The binder covered a surface of a SPOR domain-containing protein from Thiotrichales made up of exposed strand edges, a short helix, neighboring loops and the C-terminal tail. This surface offered open backbone groups and nonpolar patches alongside several acidic side chains.

Target sequence: MKIKNHLIKIISILLMVANHQVMADAILGKIYSDPKYTHPSFRPYDLPFELPTPFTGAESVSFYAIILKSLPKCSLQDSERTKAQAYFPKNKVFYGKTGCTGDYLDDLISYTNVNSDDYDFLAVYAGANLTQAKKLAERVKRLDQFAGYNIRKMQVSYTLP

Starting minibinder (63 residues): MVIYEEDLNDPKIRKKMRRMMEKQISKLEKRLKKKIKEGDIKAAAYLAGMVRAYLRRARYLFG

Predicted complex (target, then binder):
């Protein structure tokens, strides 16, 4: 019994490490880029794995996003995401409006490398590497409404109370 | 990466989780203070409950 429990624990750790690497390289970009998952913020289904309960925290691998717009906190309208999504049929457009929506799950989410205290942002998932992000940015460069765009490397995370 | 409670036996993961929770608590406290100043009683009550839940969780996880 105790040896079996240690073996199961070791196998679980190995699977977590292997899943992390595999999901980072092969699966993560597809899930993050899928427009079918149209919720404005990242959700558990945008991650390359389910978030089983009870967990205490989770974070994505790093990915690239193109920040399309930054606006004063709580001034980004939901319709701006919908309009922007039309320009990116293969890449998810998402926003960071934590503390603005009243959605409990939005309050559990954090994005790195953004000033979420002072600004809302609108972004498009731009891939797992900088080359992919620069390729998408060439399309963004031709869109006058997004003239202030920038490429950022970020992570998304959840922390449970 | 998904973090489970048993992973907190690893000091590196434990420090990371503590830092994540501390950042979350600090963010919610800042918003709570703002809503109190604005007189938004409903939002303040909700945020106070969230801060309390996170503080209770942190005590459970980290002592």
């Amino acid at each position: 019994m105790k040896i079996k429990n240690h073996l199961i624990k070791i196998i679980s750790i190995l699977l977590m490490v292997a899943n992390h690497q595999v999901m980072a390289d092969a699966i993560l970009g597809k899930i993050y880029s899928d427009p079918k998952y149209t919720h404005p913020s990242f959700r558990p289904y945008d991650l390359p794995f389910e978030l089983p309960t009870p967990f205490t925290g989770a974070e994505s691998v790093s990915f690239y996003a193109i920040i399309l717009k930054s606006l004063p906190k709580c001034s980004l309208q939901d319709s701006e995401r919908t309009k922007a999504q039309a320009y990116f049929p293969k890449n998810k457009v998402f926003y960071g409006k934590t503390g603005c929506t009243g959605d409990y799950l939005d309050d559990l989410i954090s994005y790195t490398n953004v000033n979420s205290d002072d600004y809302d942002f609108l972004a498009v998932y731009a891939g797992a590497n900088l080359t992919q992000a620069k390729k998408l940015a060439e399309r963004v460069k031709r869109l006058d409404q997004f003239a202030g765009y920038n490429i950022r490397k970020m992570q998304v995370s959840y922390t449970l109370p | 990466m998904v973090i489970y409670e048993e992973d907190l036996n690893d000091p590196k993961i434990r420090k990371k989780m503590r830092r994540m929770m501390e950042k979350q608590i600090s963010k919610l406290e800042k918003r709570l203070k703002k809503k109190i100043k604005e007189g938004d009683i409903k939002a303040a009550a909700y945020l106070a409950g969230m801060v309390r839940a996170y503080l209770r969780r942190a005590r459970y996880l980290f002592g």

In the starting model, binder Met1 and Ile3 paired through backbone hydrogen bonds with the target strand running from Thr56 to Glu59. The binder's second helix ran from target Glu59 past Asp107 to Asp117, forming salt bridges with all three, and its third helix met target Tyr104, Asp107 and the tail, Thr159 to Pro161.

All structures and effects on binding described here were computed, and none was measured. Each mutant carried one replacement and was compared with the incumbent, the best design up to that point.

## Mutant 1: D7W

D7W was predicted to destabilize the complex severely. Asp7, in the binder's first helix, had made no consistent contact with the target, yet the mutant could not be placed with confidence. The contacts did not explain this, although a bulky indole may have disturbed the binder's own fold. The starting design was kept.

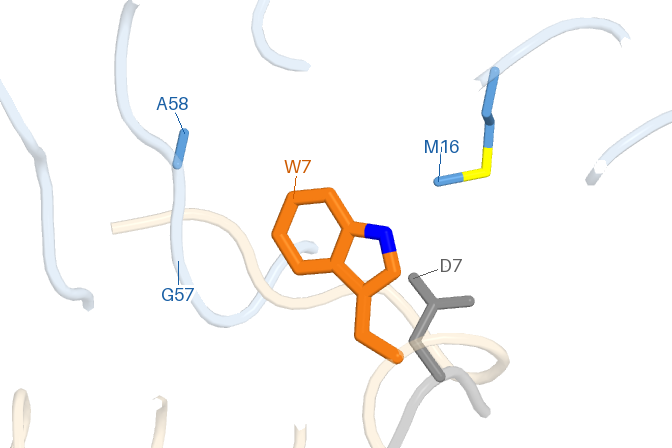
D7W overlaid on the earlier pose, with the old side chain in gray, the new one in orange, and target Met16, Gly57 and Ala58 in blue. These views use one predicted model apiece and draw its polar contacts as dashes; the text follows the consensus of the predictions, so the two can differ.

## Mutant 2: M20H

Predicted binding was weaker with M20H, which was discarded. Met20, in the binder's second helix, had only grazed target Ala58 and Ser157 to Thr159, and histidine left no reliable binding mode. A rigid, polar ring may have fitted this margin less well than a flexible, nonpolar chain.

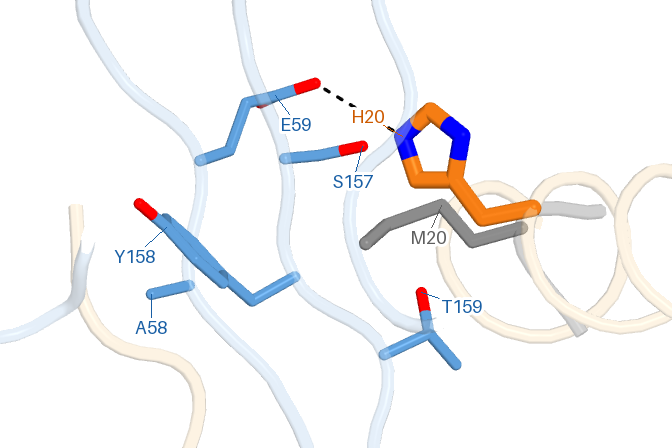
M20H with target Ala58, Glu59 and Ser157 to Thr159.

## Mutant 3: A53L

A53L was computed to be essentially neutral and was not retained. At this third-helix position, leucine merely brushed target Pro161, as alanine had, so the extra bulk apparently buried little. A new hydrogen bond from binder Gln24 to target Ser110 brought no evident gain.

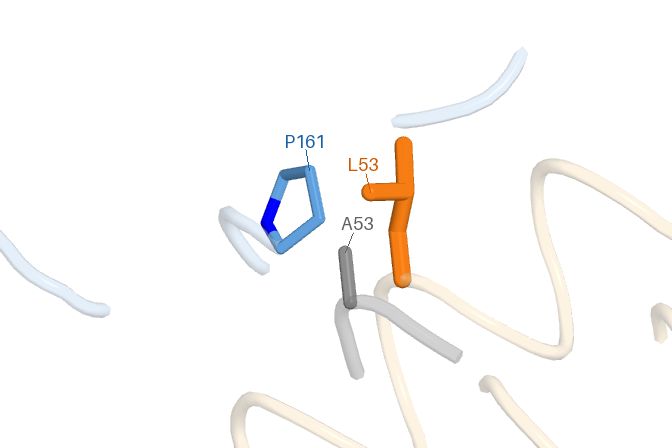
A53L with target Pro161.

## Mutant 4: K34R

The K34R mutant was more likely to bind, by the model, and became the incumbent. Lys34, in the binder's second helix, had lacked a stable partner. Arginine lay against target Lys73 and hydrogen-bonded to the backbone of target Asp117, while binder Arg31 gained a bond to the backbone of target Thr98. With the charge unchanged, the benefit probably came from arginine's longer reach and additional hydrogen-bond donors.

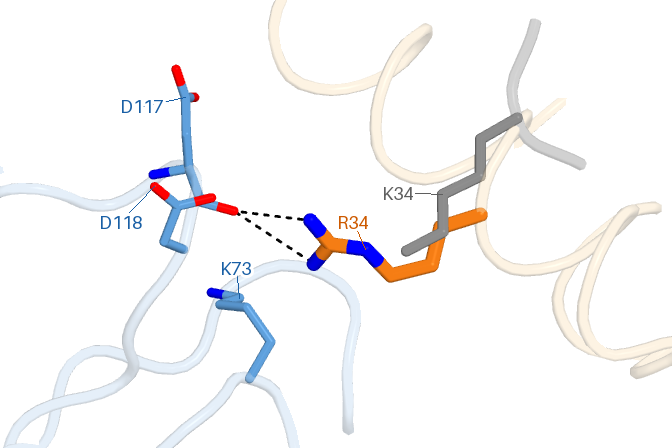
K34R with target Lys73, Asp117 and Asp118.

## Mutant 5: Y54L

Y54L was computed to be unfavorable, and the incumbent stood. Tyr54, in the binder's third helix, had rested on target Thr159, Leu160 and Pro161 and hydrogen-bonded to the Thr159 backbone. Leucine, which has no hydroxyl, lost that bond and touched target Leu108 and Pro161. New packing by binder Met17, Met20 and Gln24 apparently did not compensate.

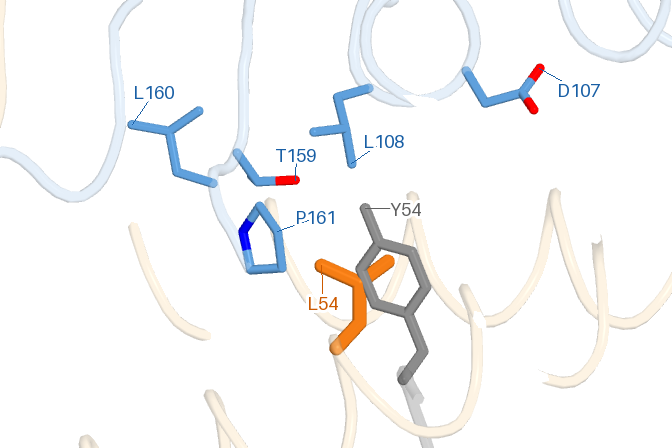
Y54L with target Asp107, Leu108 and Thr159 to Pro161.

## Mutant 6: K30A

K30A left predicted binding about the same and was not adopted. Alanine gave up the packing and salt bridge between Lys30, in the binder's second helix, and target Asp117. Either this ion pair contributed little, as is common for exposed ones, or new contacts of binder Met17 and Met20 with target Thr159 offset its loss.

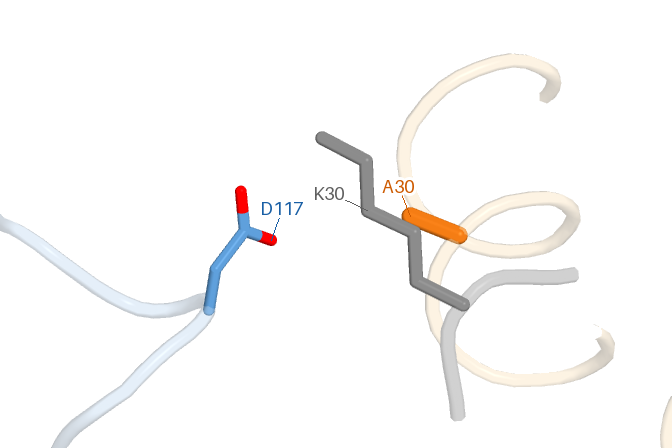
K30A with target Asp117.

## Mutant 7: L47M

With L47M, the binder was about as likely to bind, by the model, so the incumbent was unchanged. Leu47, in the third helix, had only skimmed target Gly99, and methionine made no lasting contact. Binder Arg31 lost several contacts and gained another, while binder Met20 reached target Thr159, with no evident net effect.

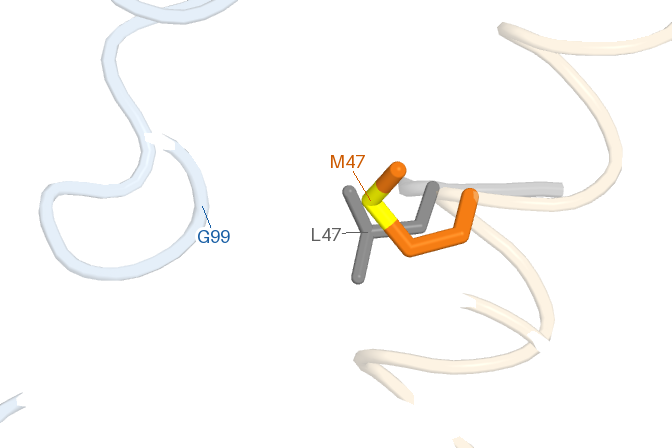
L47M with target Gly99.

## Mutant 8: Y4I

Y4I was predicted neither to stabilize nor to destabilize the complex appreciably, and was set aside. Tyr4, in the loop after the binder's strand, had contacted target Pro54 and Phe55, whereas isoleucine kept only Phe55. Binder Val2 shifted from target Phe55 to Pro52. This nonpolar patch seemed not to require an aromatic ring at position 4.

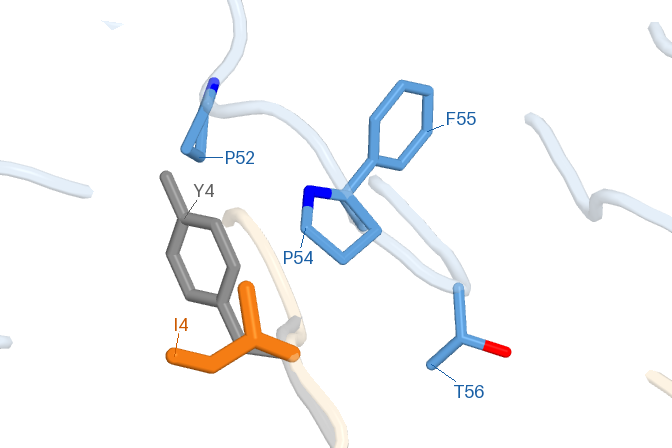
Y4I with target Pro52 and Pro54 to Thr56, the old binder overlaid on the new pose.

## Mutant 9: Y54V

Predicted binding was much weaker for Y54V, which was rejected. The mutant had no dependable pose. Valine probably could not reproduce the packing of binder Tyr54 along the target's tail, and its side chain could not hydrogen-bond to the target Thr159 backbone.

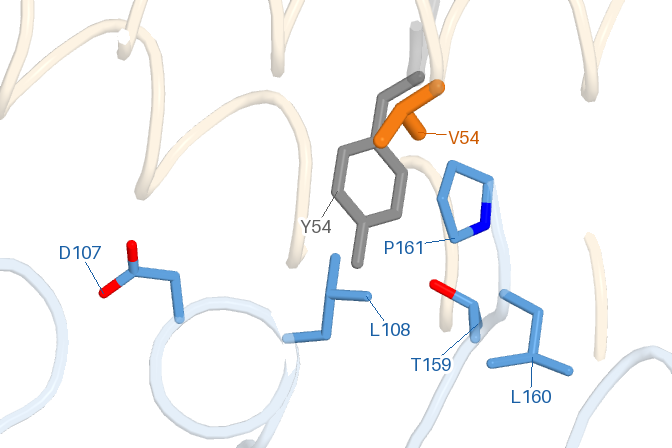
Y54V with target Asp107, Leu108 and Thr159 to Pro161.

## Mutant 10: V2W

V2W was predicted to destabilize the complex and was dropped. Val2, in the binder's strand, had packed against target Phe49 and Phe55. Tryptophan left Phe49 and touched target Leu47, Leu51, Phe55 and Ala58, while binder Glu5 gained a backbone hydrogen bond to target Pro54. The broader contact did not help, perhaps because the site fitted valine's shape more closely.

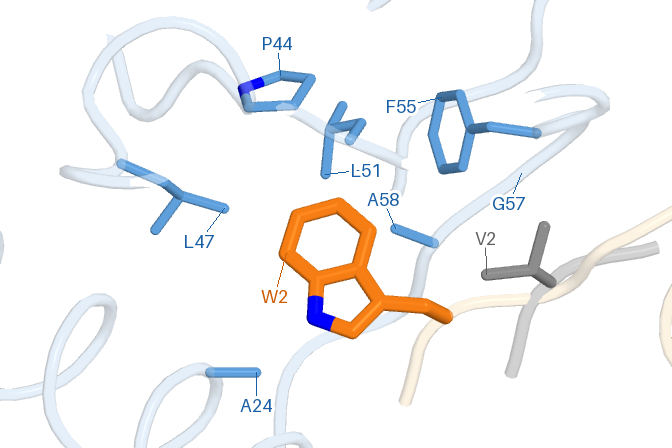
V2W with target residues including Leu47, Leu51, Phe55 and Ala58.

## Mutant 11: L28F

L28F was computed to be favorable and was carried forward alongside K34R. Leu28, in the binder's second helix, had not engaged the target consistently, but phenylalanine packed against target Asp107. Binder Tyr4, Lys23 and Lys27 also gained hydrogen bonds to the backbones of target Pro52, Tyr111 and Asp107, respectively. The larger ring may have filled a gap and seated the helix better.

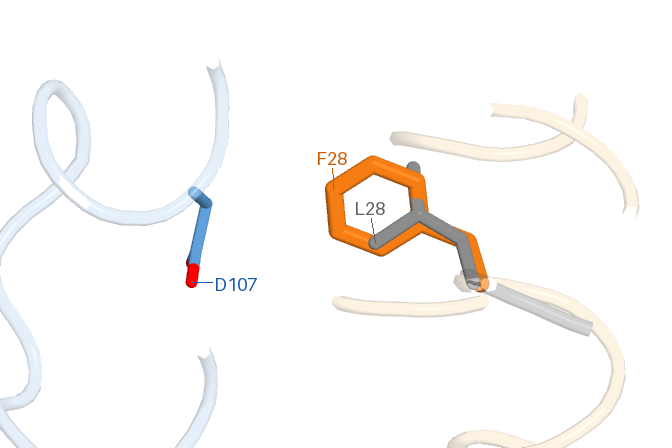
L28F with target Asp107, the old binder overlaid on the new pose.

## Mutant 12: V2I

The V2I mutant was less likely to bind, by the model, and was not kept. Isoleucine retained valine's contacts with target Leu51 and Phe55 but exchanged Phe49 for Pro52, and binder Tyr4 lost its bond to the Pro52 backbone. As with tryptophan, a larger side chain moved off Phe49, suggesting a close steric fit at this strand position.

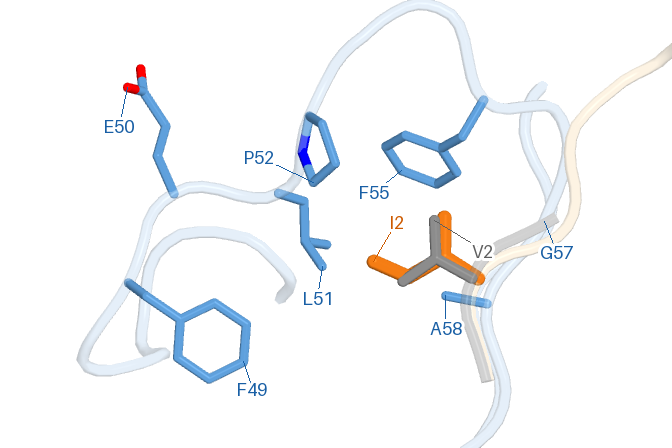
V2I with target residues including Phe49, Leu51, Pro52 and Phe55.

## Mutant 13: R57Y

R57Y weakened predicted binding, leaving the incumbent in place. Arg57, in the binder's third helix, had lain against target Pro161. Tyrosine kept that contact, added target Leu160 and Thr56, and hydrogen-bonded to Thr56, while binder Tyr4 lost its bond to target Pro52. These contacts did not readily explain the result, though a positive charge near the target's C-terminus may have been useful.

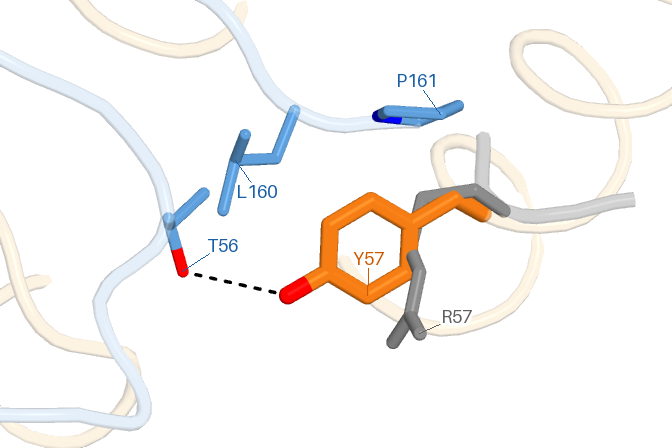
R57Y with target Thr56, Leu160 and Pro161.

## Mutant 14: Y54A

Y54A was computed to be highly unfavorable and was discarded. Alanine removed both the ring and the hydroxyl with which binder Tyr54 had held the target's tail. As with valine, no convincing complex emerged, consistent with this position serving as an anchor.

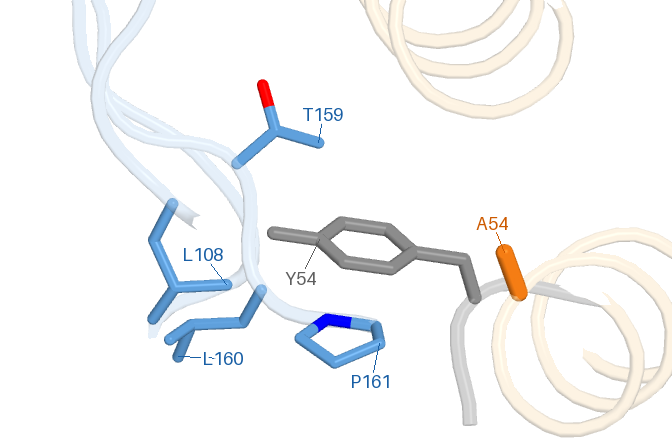
Y54A with target Leu108 and Thr159 to Pro161.

## Mutant 15: Y4F

Predicted binding was little changed by Y4F, and binder Tyr4 was retained. Phenylalanine still packed against target Pro52 and Phe55 but lost the Pro54 contact and the hydrogen bond to the Pro52 backbone. That bond therefore seemed dispensable, and its loss alone was unlikely to explain the V2I or R57Y results.

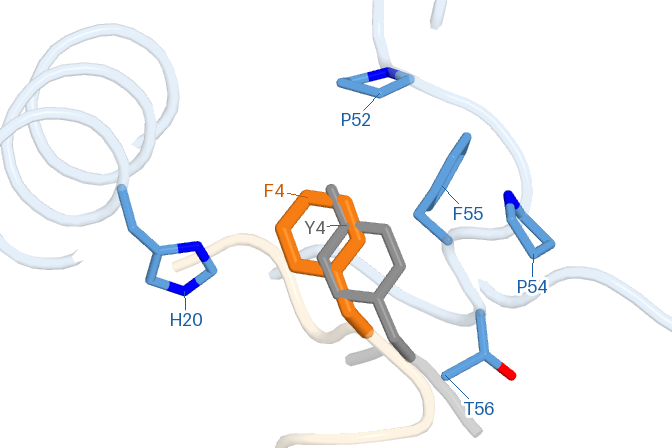
Y4F with target His20, Pro52 and Pro54 to Thr56.

## Mutant 16: Y54F

Y54F was predicted to destabilize the complex strongly and was rejected. Phenylalanine preserved the packing on target Thr159 to Pro161 and added target Leu108, but could not bond to the Thr159 backbone. Binder Lys23 and Gln24 also lost their bonds to the backbones of target Tyr111 and Asp107, although Gln24 found that of Leu108. Because only the hydroxyl had been removed, its hydrogen bond appeared central. The contacts did not show why leucine, on an earlier incumbent, had cost less.

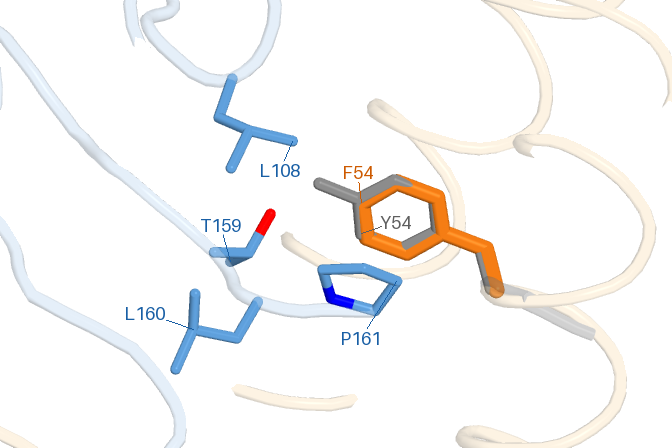
Y54F with target Leu108 and Thr159 to Pro161, the old binder overlaid on the new pose.

## Mutant 17: R31M

R31M strengthened predicted binding and gave the new incumbent. Arg31, in the binder's second helix, had hydrogen-bonded to target Thr98 and packed on Gly99, but had placed its positive charge close to target Lys73. Methionine gave up the hydrogen bonds and packed against both Lys73 and Gly99, and binder Arg34 regained contact with Lys73. Relief of charge repulsion, together with this packing, probably outweighed the lost bonds.

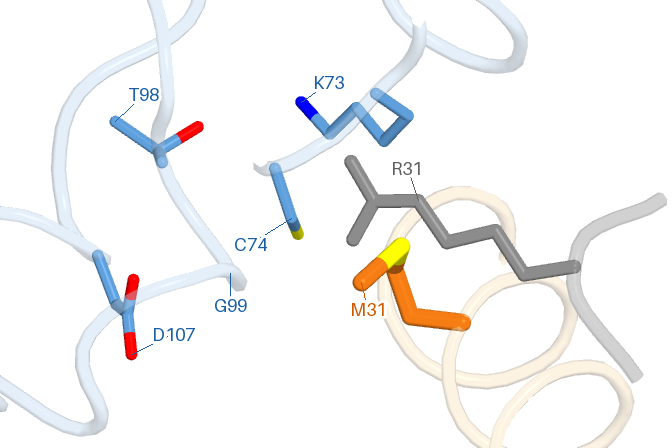
R31M with target Lys73, Cys74, Thr98, Gly99 and Asp107.

## The final design

The best design combined L28F, R31M and K34R, all on the second helix. Its interface was modelled with confidence, and its predicted binding was much stronger than that of the starting design.

Final sequence: MVIYEEDLNDPKIRKKMRRMMEKQISKFEKMLKRKIKEGDIKAAAYLAGMVRAYLRRARYLFG

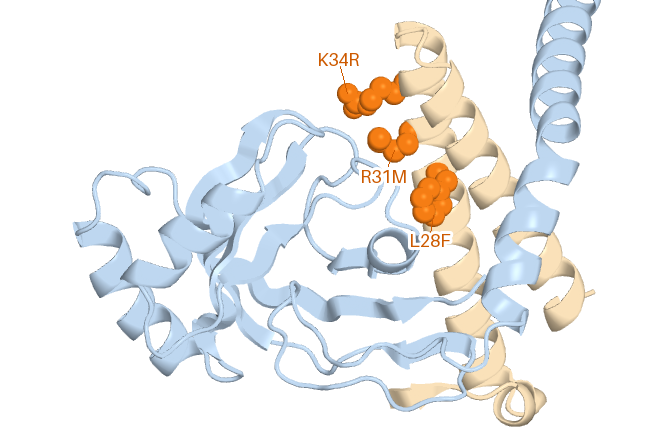
The final complex, with the target in pale blue, the binder in pale orange and the side chains that differ from the start as orange spheres.

## What the predictions favored

The predictions favored tyrosine at binder position 54, with its ring on the target's tail and its hydroxyl bonded to the Thr159 backbone. On the second helix, they favored phenylalanine at 28 against target Asp107, an uncharged, flexible methionine at 31 beside target Lys73, and arginine at 34 reaching the target Asp117 backbone. Compact valine suited binder position 2, beside target Phe55. Strand pairing by binder Met1 and Ile3, and the contacts of binder Tyr46 and Met50 with target Asp107 and Tyr104, were present in both the starting and final models but were not tested directly.

The replacements tried at binder positions 4, 30, 47 and 53 made little computed difference. The predictions argued against removing the hydroxyl at binder position 54, enlarging position 2, keeping arginine at 31, or introducing tryptophan at 7, histidine at 20 or tyrosine at 57. Additional contacts alone did not ensure stronger predicted binding.